Interviewer: The target is phosphoheptose isomerase from the Terrabacteria group: MPDADPERQSEEAQLDEHIALAAALKPLIPDVARVGDRISRALEEGGRVYTFGNGGSAADAQHLAAELIGRFRRERRSLPAVALSADPSVVTAIANDYGYEDVFARQIEAFATHADVVVGWSTSGNSENVVRGLRAAREAGATTVLFAGGDGGPARAHADLVLVVPSTKTARIQEMHLLLLHLISERIDAWAASTARASMDRELPVEGSAQRGE

The starting design is a 73-residue minibinder: SVEELKDRIEYLRYIIKQVKAAQAEVEAEIANAEDTTSEEYKFLLRIDKAFTAIIIQLLEIIIEQKKELEAAQ

Predicted complex (target, then binder):
């Protein structure tokens, strides 16, 4: 009897809210560009991306890592990224011996440097392990990026760059996080592809180059 | 901390302003609509309602944050 539940939002109302939120993201586009360009600059200078979140936000972190190591749409070199929720031995060892609140921070302490970008995902901005992970990243001198919702929560205080979806609903926030993830991935692809072409041109004379079609 | 709460309230006001700006674009389309019986017009009305719902969610956060700030001062 889901249709009779007075506490339940209809599917249409959920879809309408998704559409409105997507339209409301337009002012974030400059920040999307800054995040994409900051990651590209770090990668160009030999840095890496470390990324983490919980539940569906862990999936978002893994998705970003996959887009960088693989590619989104354009052929280009693999780019170094690591999702810190992906090794169950590491995660369970830290959770068991130190506490789940430290599962990301301890990995950041081991790997992150000032050359790196660290991306945290928390729909509330309240997830303690994300807050601690971002704080540890900033202490290591890395650039910190937060994907969140609501008011950004306490995690926002530890982020150099933020993308905050204007919603309190985890499902809507994560839908928008995926959209932003793809926009950023497309921008990074474009940078990596143009850099590869520029390097090829400088190493070899440009003459009789074959026409390339899409 | 009190400074963190003040910063979060101020940031949330900025976010609400941006959402209201997006809603104003839809409201302008509603006001300029030539056929108020069309499915396109009905869609604009639903999206405008969804924007209002989003703004209410954000305002509820502000109300809670202000209560917390007052208790801390």
């Amino acid at each position: 009897m889901p249709d009779a539940d007075p506490e339940r939002q209809s599917e249409e109302a959920q879809l309408d809210e998704h559409i409105a939120l997507a339209a409301a993201l337009k002012p974030l586009i400059p920040d999307v560009a800054r995040v994409g360009d900051r990651i590209s600059r770090a990668l160009e200078e030999g840095g890496r991306v470390y990324t983490f979140g919980n539940g569906g936000s862990a999936a978002d972190a893994q998705h970003l890592a996959a887009e960088l190591i693989g590619r989104f749409r354009r052929e280009r070199r693999s780019l170094p990224a690591v999702a810190l929720s992906a090794d169950p031995s590491v995660v369970t060892a830290i959770a068991n011996d130190y506490g789940y609140e430290d599962v990301f921070a301890r990995q950041i302490e081991a790997f992150a440097t000032h050359a790196d970008v660290v991306v945290g995902w928390s729909t509330s901005g309240n997830s303690e392990n994300v807050v601690r992970g971002l704080r540890a990243a900033r202490e290591a001198g890395a650039t910190t990026v937060l994907f969140a919702g609501g008011d950004g929560g306490p995690a926002r205080a530890h982020a150099d760059l933020v993308l905050v979806v204007p919603s309190t609903k985890t499902a809507r926030i994560q839908e928008m996080h995926l959209l932003l993830l793809h926009l950023i991935s497309e921008r990074i692809d474009a940078w990596a592809a143009s850099t590869a072409r520029a390097s090829m041109d400088r190493e070899l004379p440009v003459e009789g180059s074959a026409q390339r079609g899409e | 901390s009190v400074e963190e709460l003040k910063d979060r309230i101020e940031y949330l006001r900025y976010i609400i302003k941006q959402v209201k700006a997006a809603q104003a674009e839809v409201e302008a389309e509603i006001a300029n609509a030539e056929d108020t019986t069309s499915e396109e017009y009905k869609f604009l009305l639903r999206i405008d309602k969804a924007f209002t719902a989003i703004i209410i969610q954000l305002l509820e956060i502000i109300i809670e944050q202000k209560k917390e700030l007052e208790a801390a001062q």

Where do they meet?

Designer: The binder's first helix lies mainly against target Asp151, Arg156, Val164 and Pro166. Its second follows a target helix from Glu12 to Leu21, then reaches the loops around Gly150 and Thr168. All structures and binding effects here are computed, not measured.

Interviewer: What consequence does Phe43→Tyr + Ala50→Phe in the binder have?

Designer: Predicted binding becomes much weaker. On the second helix, Phe43 rests on target Ile19, and Ala50 on Asp16 and Glu17. The variant cannot be placed reliably. Phenylalanine may crowd the target helix, though either swap could be responsible.

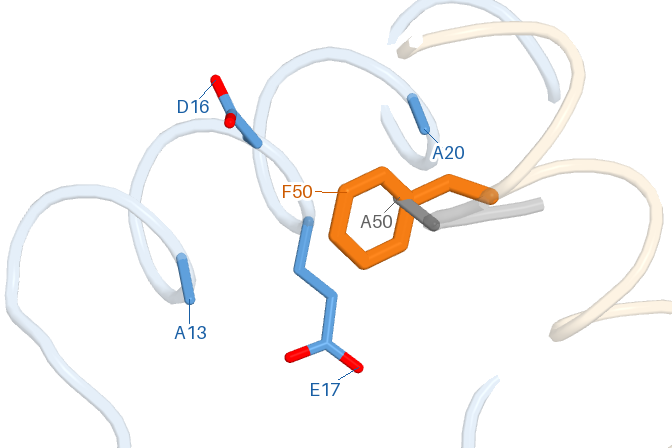
Ala50→Phe beside target Asp16, Glu17 and Ala20, with the old side chain gray, the new orange and the target blue. Only one of the repeated predictions is pictured each time, with dashes for its possible hydrogen bonds; a bond that most other predictions lack is treated as absent in the text.

Interviewer: Label Arg8→Ile as gain, loss or neutral.

Designer: A large predicted loss. Arg8, on the first helix, makes a salt bridge to target Asp151 and touches Gly153. Isoleucine cannot pair with an acid, which may be why no dependable pose emerges.

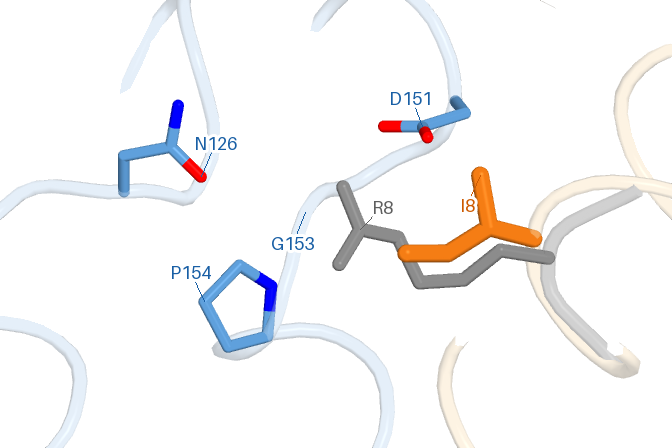
Arg8→Ile, overlaid on the earlier pose, near target Asp151 and Gly153.

Interviewer: Does Arg8→Leu + Gln57→Ile damage the interface?

Designer: Yes, binding is expected to suffer. Besides removing the arginine, it replaces a second-helix amide that hydrogen-bonds to target Glu17 and Thr168. Neither hydrocarbon side chain can make those polar links, and the new contacts are uncertain.

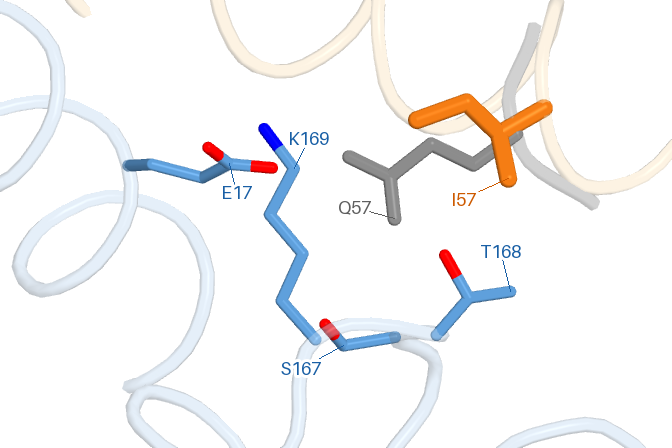
Gln57→Ile, overlaid on the earlier pose, near target Glu17, Thr168 and Lys169.

Interviewer: Say whether Arg8→His + Arg46→His raises binding.

Designer: It doesn't; predicted binding falls sharply, with no trustworthy pose. Binder Arg46 pairs with target Glu12 and Asp16, as Arg8 does with Asp151. Histidine, shorter and mostly uncharged, is probably a poor substitute.

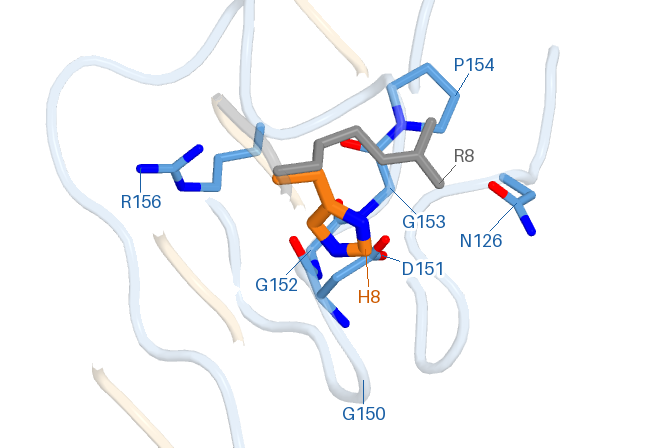
Arg8→His, overlaid on the earlier pose, near target Asp151 and Gly153.

Interviewer: Does Tyr11→Asn bind more tightly than the running best?

Designer: No, predicted binding is essentially unchanged, so the starting design stays. The first-helix tyrosine lies against target Arg156 and Val164. Asparagine keeps only Arg156, and binder Asp7 loses its salt bridge to that residue. The contacts don't explain why this costs so little.

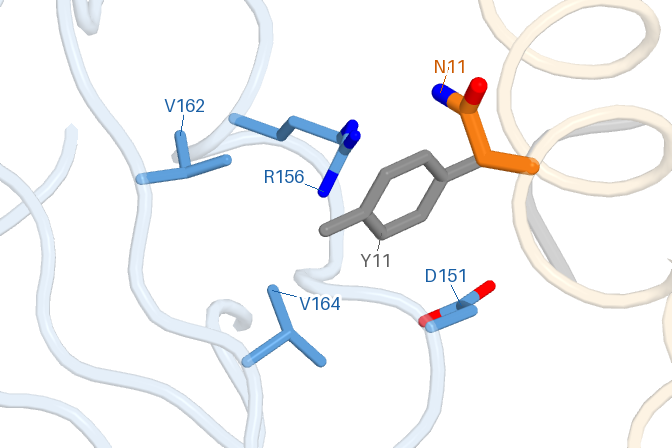
Tyr11→Asn beside target Arg156 and Val164.

Interviewer: So if I introduce Arg46→Tyr + Phe51→Ser, does binding go down?

Designer: Yes, it is predicted to drop steeply. The second helix gives up both the charge facing target Glu12 and Asp16 and the ring covering Ala20. Either could matter, and the variant's placement is unresolved.

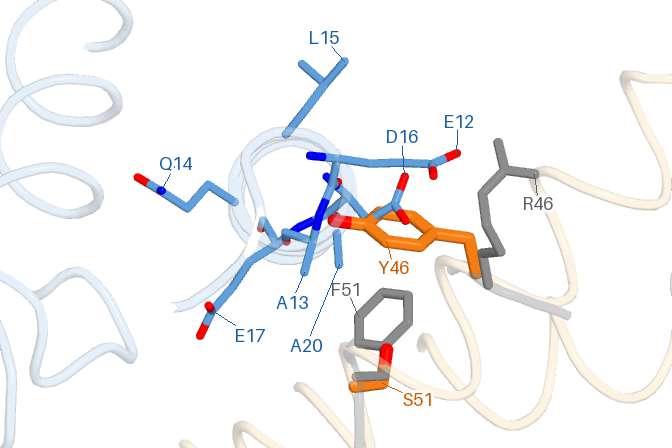
Arg46→Tyr + Phe51→Ser, overlaid on the earlier pose, near target Glu12, Asp16 and Ala20.

Interviewer: What does Glu4→Leu + Gln18→Asn do to binding?

Designer: Predicted binding becomes stronger, making this the running best. On the first helix, position 4 still only grazes target Ala157, and the shorter amide at 18 still meets Pro27. These contacts reveal neither why it helps nor which swap matters.

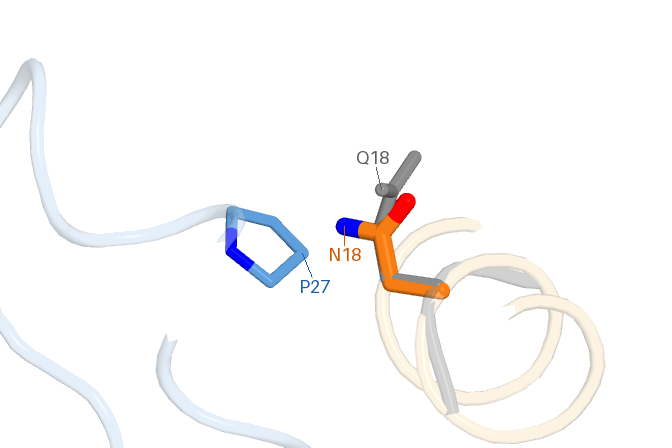
Gln18→Asn beside target Pro27.

Interviewer: Is Asp7→Gln a gain, a loss or neutral?

Designer: A predicted loss. The first-helix aspartate forms a salt bridge with target Arg156, which neutral glutamine merely brushes. Charge pairing may help, although Tyr11→Asn loses the same bridge without evident cost.

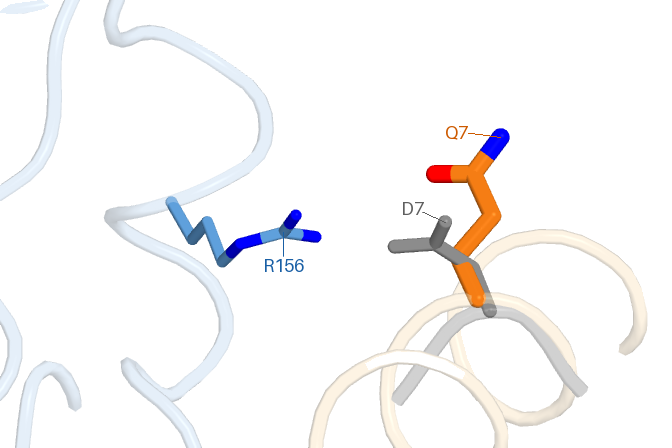
Asp7→Gln beside target Arg156.

Interviewer: Can you tell me whether Arg8→Asp + Asn18→Glu harms the interface?

Designer: Yes, modelled binding suffers badly, and no reliable arrangement appears. An acid at binder position 8 would plausibly repel target Asp151. The effect of glutamate at 18, where asparagine meets target Pro27, cannot be separated out.

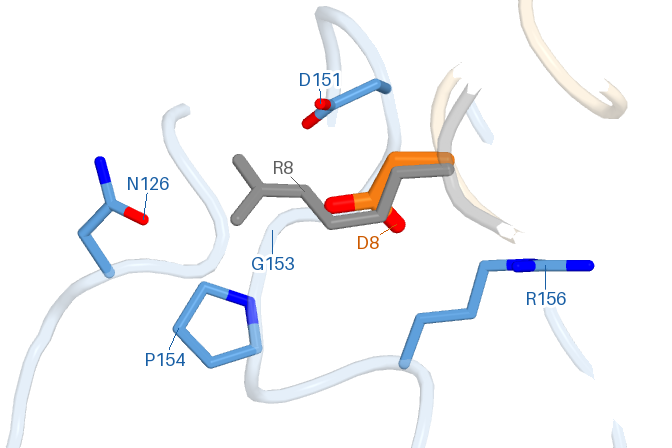
Arg8→Asp, overlaid on the earlier pose, near target Asp151 and Gly153.

Interviewer: Does Ala53→Glu + Leu58→Phe raise binding?

Designer: No, it greatly lowers predicted binding. On the second helix, Ala53 skims target Glu17, while glutamate finds no steady partner. Phe58 keeps leucine's contact with target Pro166 and adds Gly150 and Ser167, and binder Glu25 pairs with target Lys26. However, binder Arg8 loses packing against target Asp151 and Gly153, as does binder Ile54 against target Ala20. Added bulk may shift the helices.

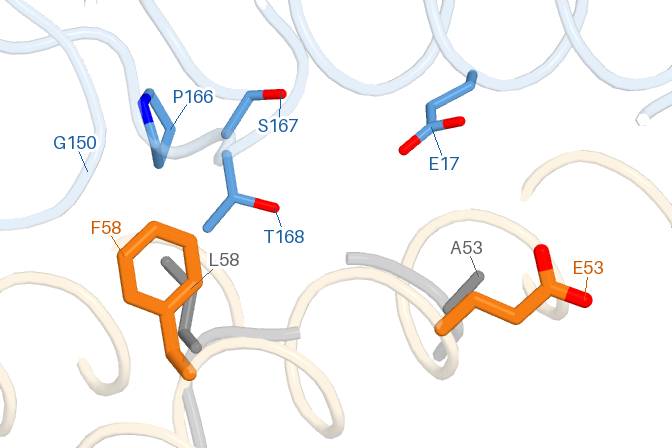
Ala53→Glu + Leu58→Phe with target Glu17, Gly150, Pro166 and Ser167.

Interviewer: Does Ile15→Gln + Ile61→Arg bind more tightly than the running best?

Designer: Yes, far more tightly by prediction, and it becomes the running best. First-helix Ile15 simply rests against target Val164 and Pro166. Glutamine keeps the proline contact and hydrogen-bonds to the backbone of target Gly150 and Val164, plausibly satisfying exposed polar groups. Second-helix Arg61 touches target Thr168, as isoleucine does.

Binder Leu12 and Ala22 gain contacts with target Gly150 and Ala24, respectively, while binder Ile54 leaves target Glu17 and binder Gln57 loses its bonds to target Thr168. Neither swap can take sole credit.

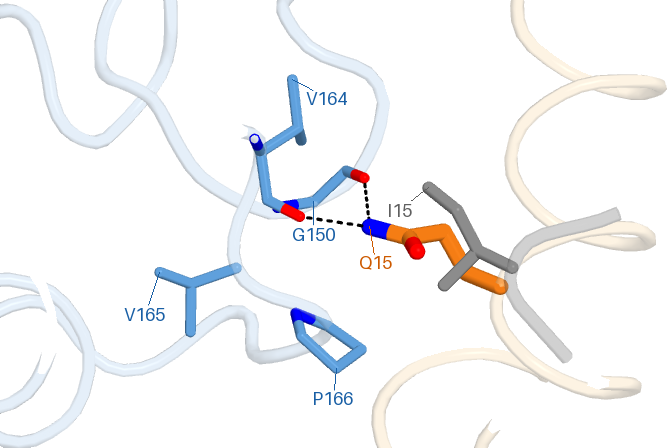
Ile15→Gln beside target Gly150, Val164 and Pro166.

Interviewer: If I introduce Phe51→Ile + Gln57→Tyr, does binding go down?

Designer: Yes, computed binding drops heavily. Position 51 still touches target Ala20, but position 57 trades its hydrogen bond to target Glu17 and contact with Lys169 for packing against Thr168. Despite new first-helix contacts elsewhere, binder Arg8 loses its bridge to target Asp151. Those polar losses may outweigh the gains.

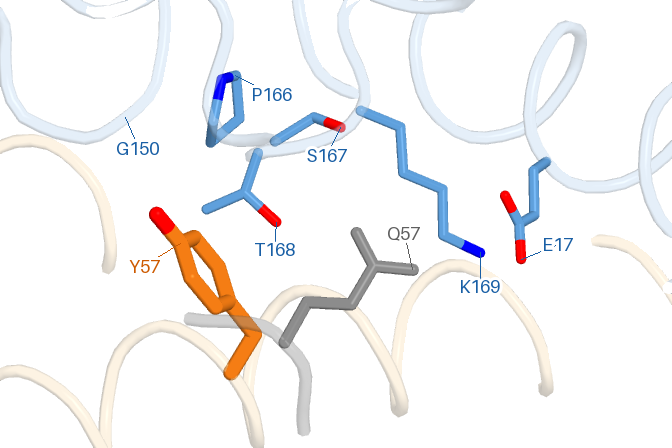
Gln57→Tyr beside target Glu17, Thr168 and Lys169.

Interviewer: What consequence does Gln65→Leu have?

Designer: Predicted binding strengthens, and this swap joins the running best. Late in the second helix, glutamine hardly reaches target Asp151, whereas leucine settles against it. Binder Leu58 also gains target Ser167. Closer packing against these loops probably explains the benefit.

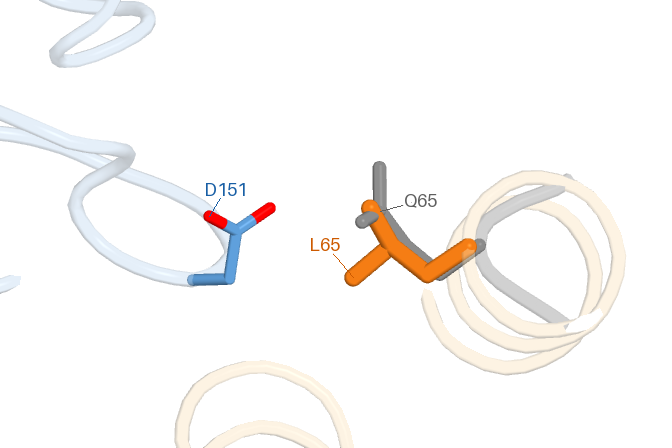
Gln65→Leu beside target Asp151.

Interviewer: Label Leu58→Tyr + Arg61→Tyr as gain, loss or neutral.

Designer: A large predicted loss. Tyr58 adds hydrogen bonds to the target backbone at Gly150, Val165 and Ser167. Tyr61 hydrogen-bonds to target Asp151, replacing the salt bridge Arg61 makes in the running best. Meanwhile, binder Leu12 and Gln15 lose their hold on target Gly150, and binder Arg8 on target Gly153. The rings may win their contacts by displacing the first helix.

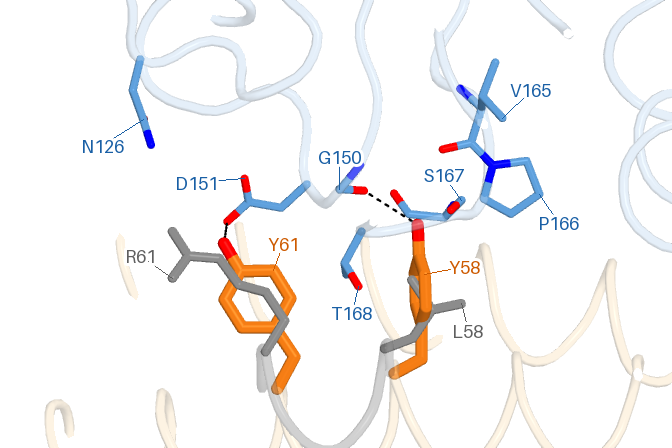
Leu58→Tyr + Arg61→Tyr with target Gly150, Asp151, Val165 and Ser167.

Interviewer: Would Ala50→Gly + Phe51→Tyr damage the interface?

Designer: Yes, binding is expected to suffer greatly. Glycine loses alanine's packing against target Asp16 and Glu17, only grazing Ala20, and the ring at 51 moves from target Ala20 to Ala24. Binder Ala22 and Ile47 also lose contacts. Glycine may loosen the helix, but its effect isn't isolated.

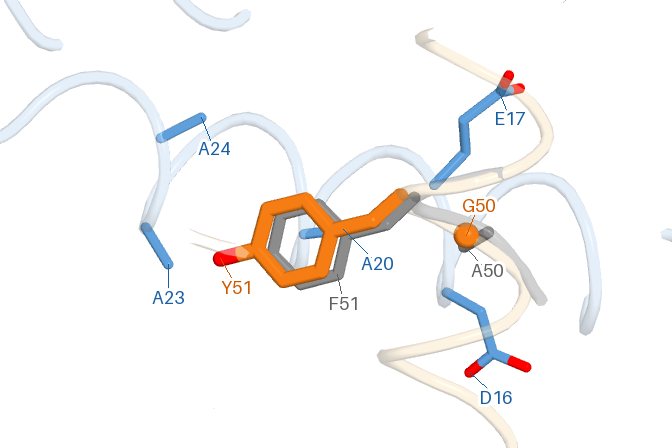
Ala50→Gly + Phe51→Tyr with target Asp16, Glu17, Ala20 and Ala24.

Interviewer: Say whether Gln15→Phe + Phe43→Val raises binding.

Designer: It doesn't; predicted binding is much lower. Phe15 lies against target Val164 and Pro166 but cannot make glutamine's hydrogen bonds, and the smaller Val43 loses steady contact with target Ile19. Both losses may contribute.

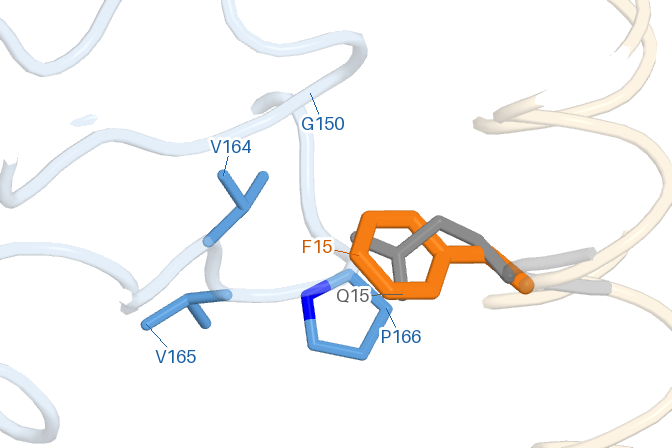
Gln15→Phe beside target Gly150, Val164 and Pro166.

Interviewer: Which design ranks highest overall?

Designer: The one carrying Glu4→Leu + Ile15→Gln + Gln18→Asn + Ile61→Arg + Gln65→Leu. It has a confidently modelled interface and is predicted to bind far better than the start: SVELLKDRIEYLRYQIKNVKAAQAEVEAEIANAEDTTSEEYKFLLRIDKAFTAIIIQLLERIIELKKELEAAQ

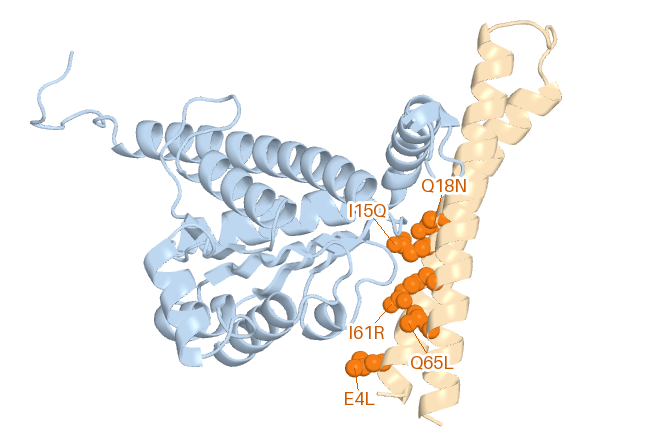
The final complex, with the target pale blue, the binder pale orange and side chains differing from the start as orange spheres.

Interviewer: What does this target want from a binder?

Designer: The predictions favor complementary charges: binder Arg8 and Arg61 at target Asp151, binder Arg46 at target Glu12 and Asp16, and binder Asp7 at target Arg156. They also favor glutamine at 15 for the target's backbone and at 57 for its Glu17.

For packing, the favored binder sets Phe43, a small Ala50 and Phe51 along the target helix, with leucines at 58 and 65 against the loops. Of these preferences, only those at 7, 8 and 65 rest on single swaps; the others come from pairs, as does the benefit of binder Leu4 with Asn18.

The predictions argue against replacing binder Arg8 and, on paired evidence, against aromatic rings at 15, 50, 57, 58 or 61. Extra contacts seem a poor bargain when they disturb the hold on the target's Gly150 to Gly153 loop.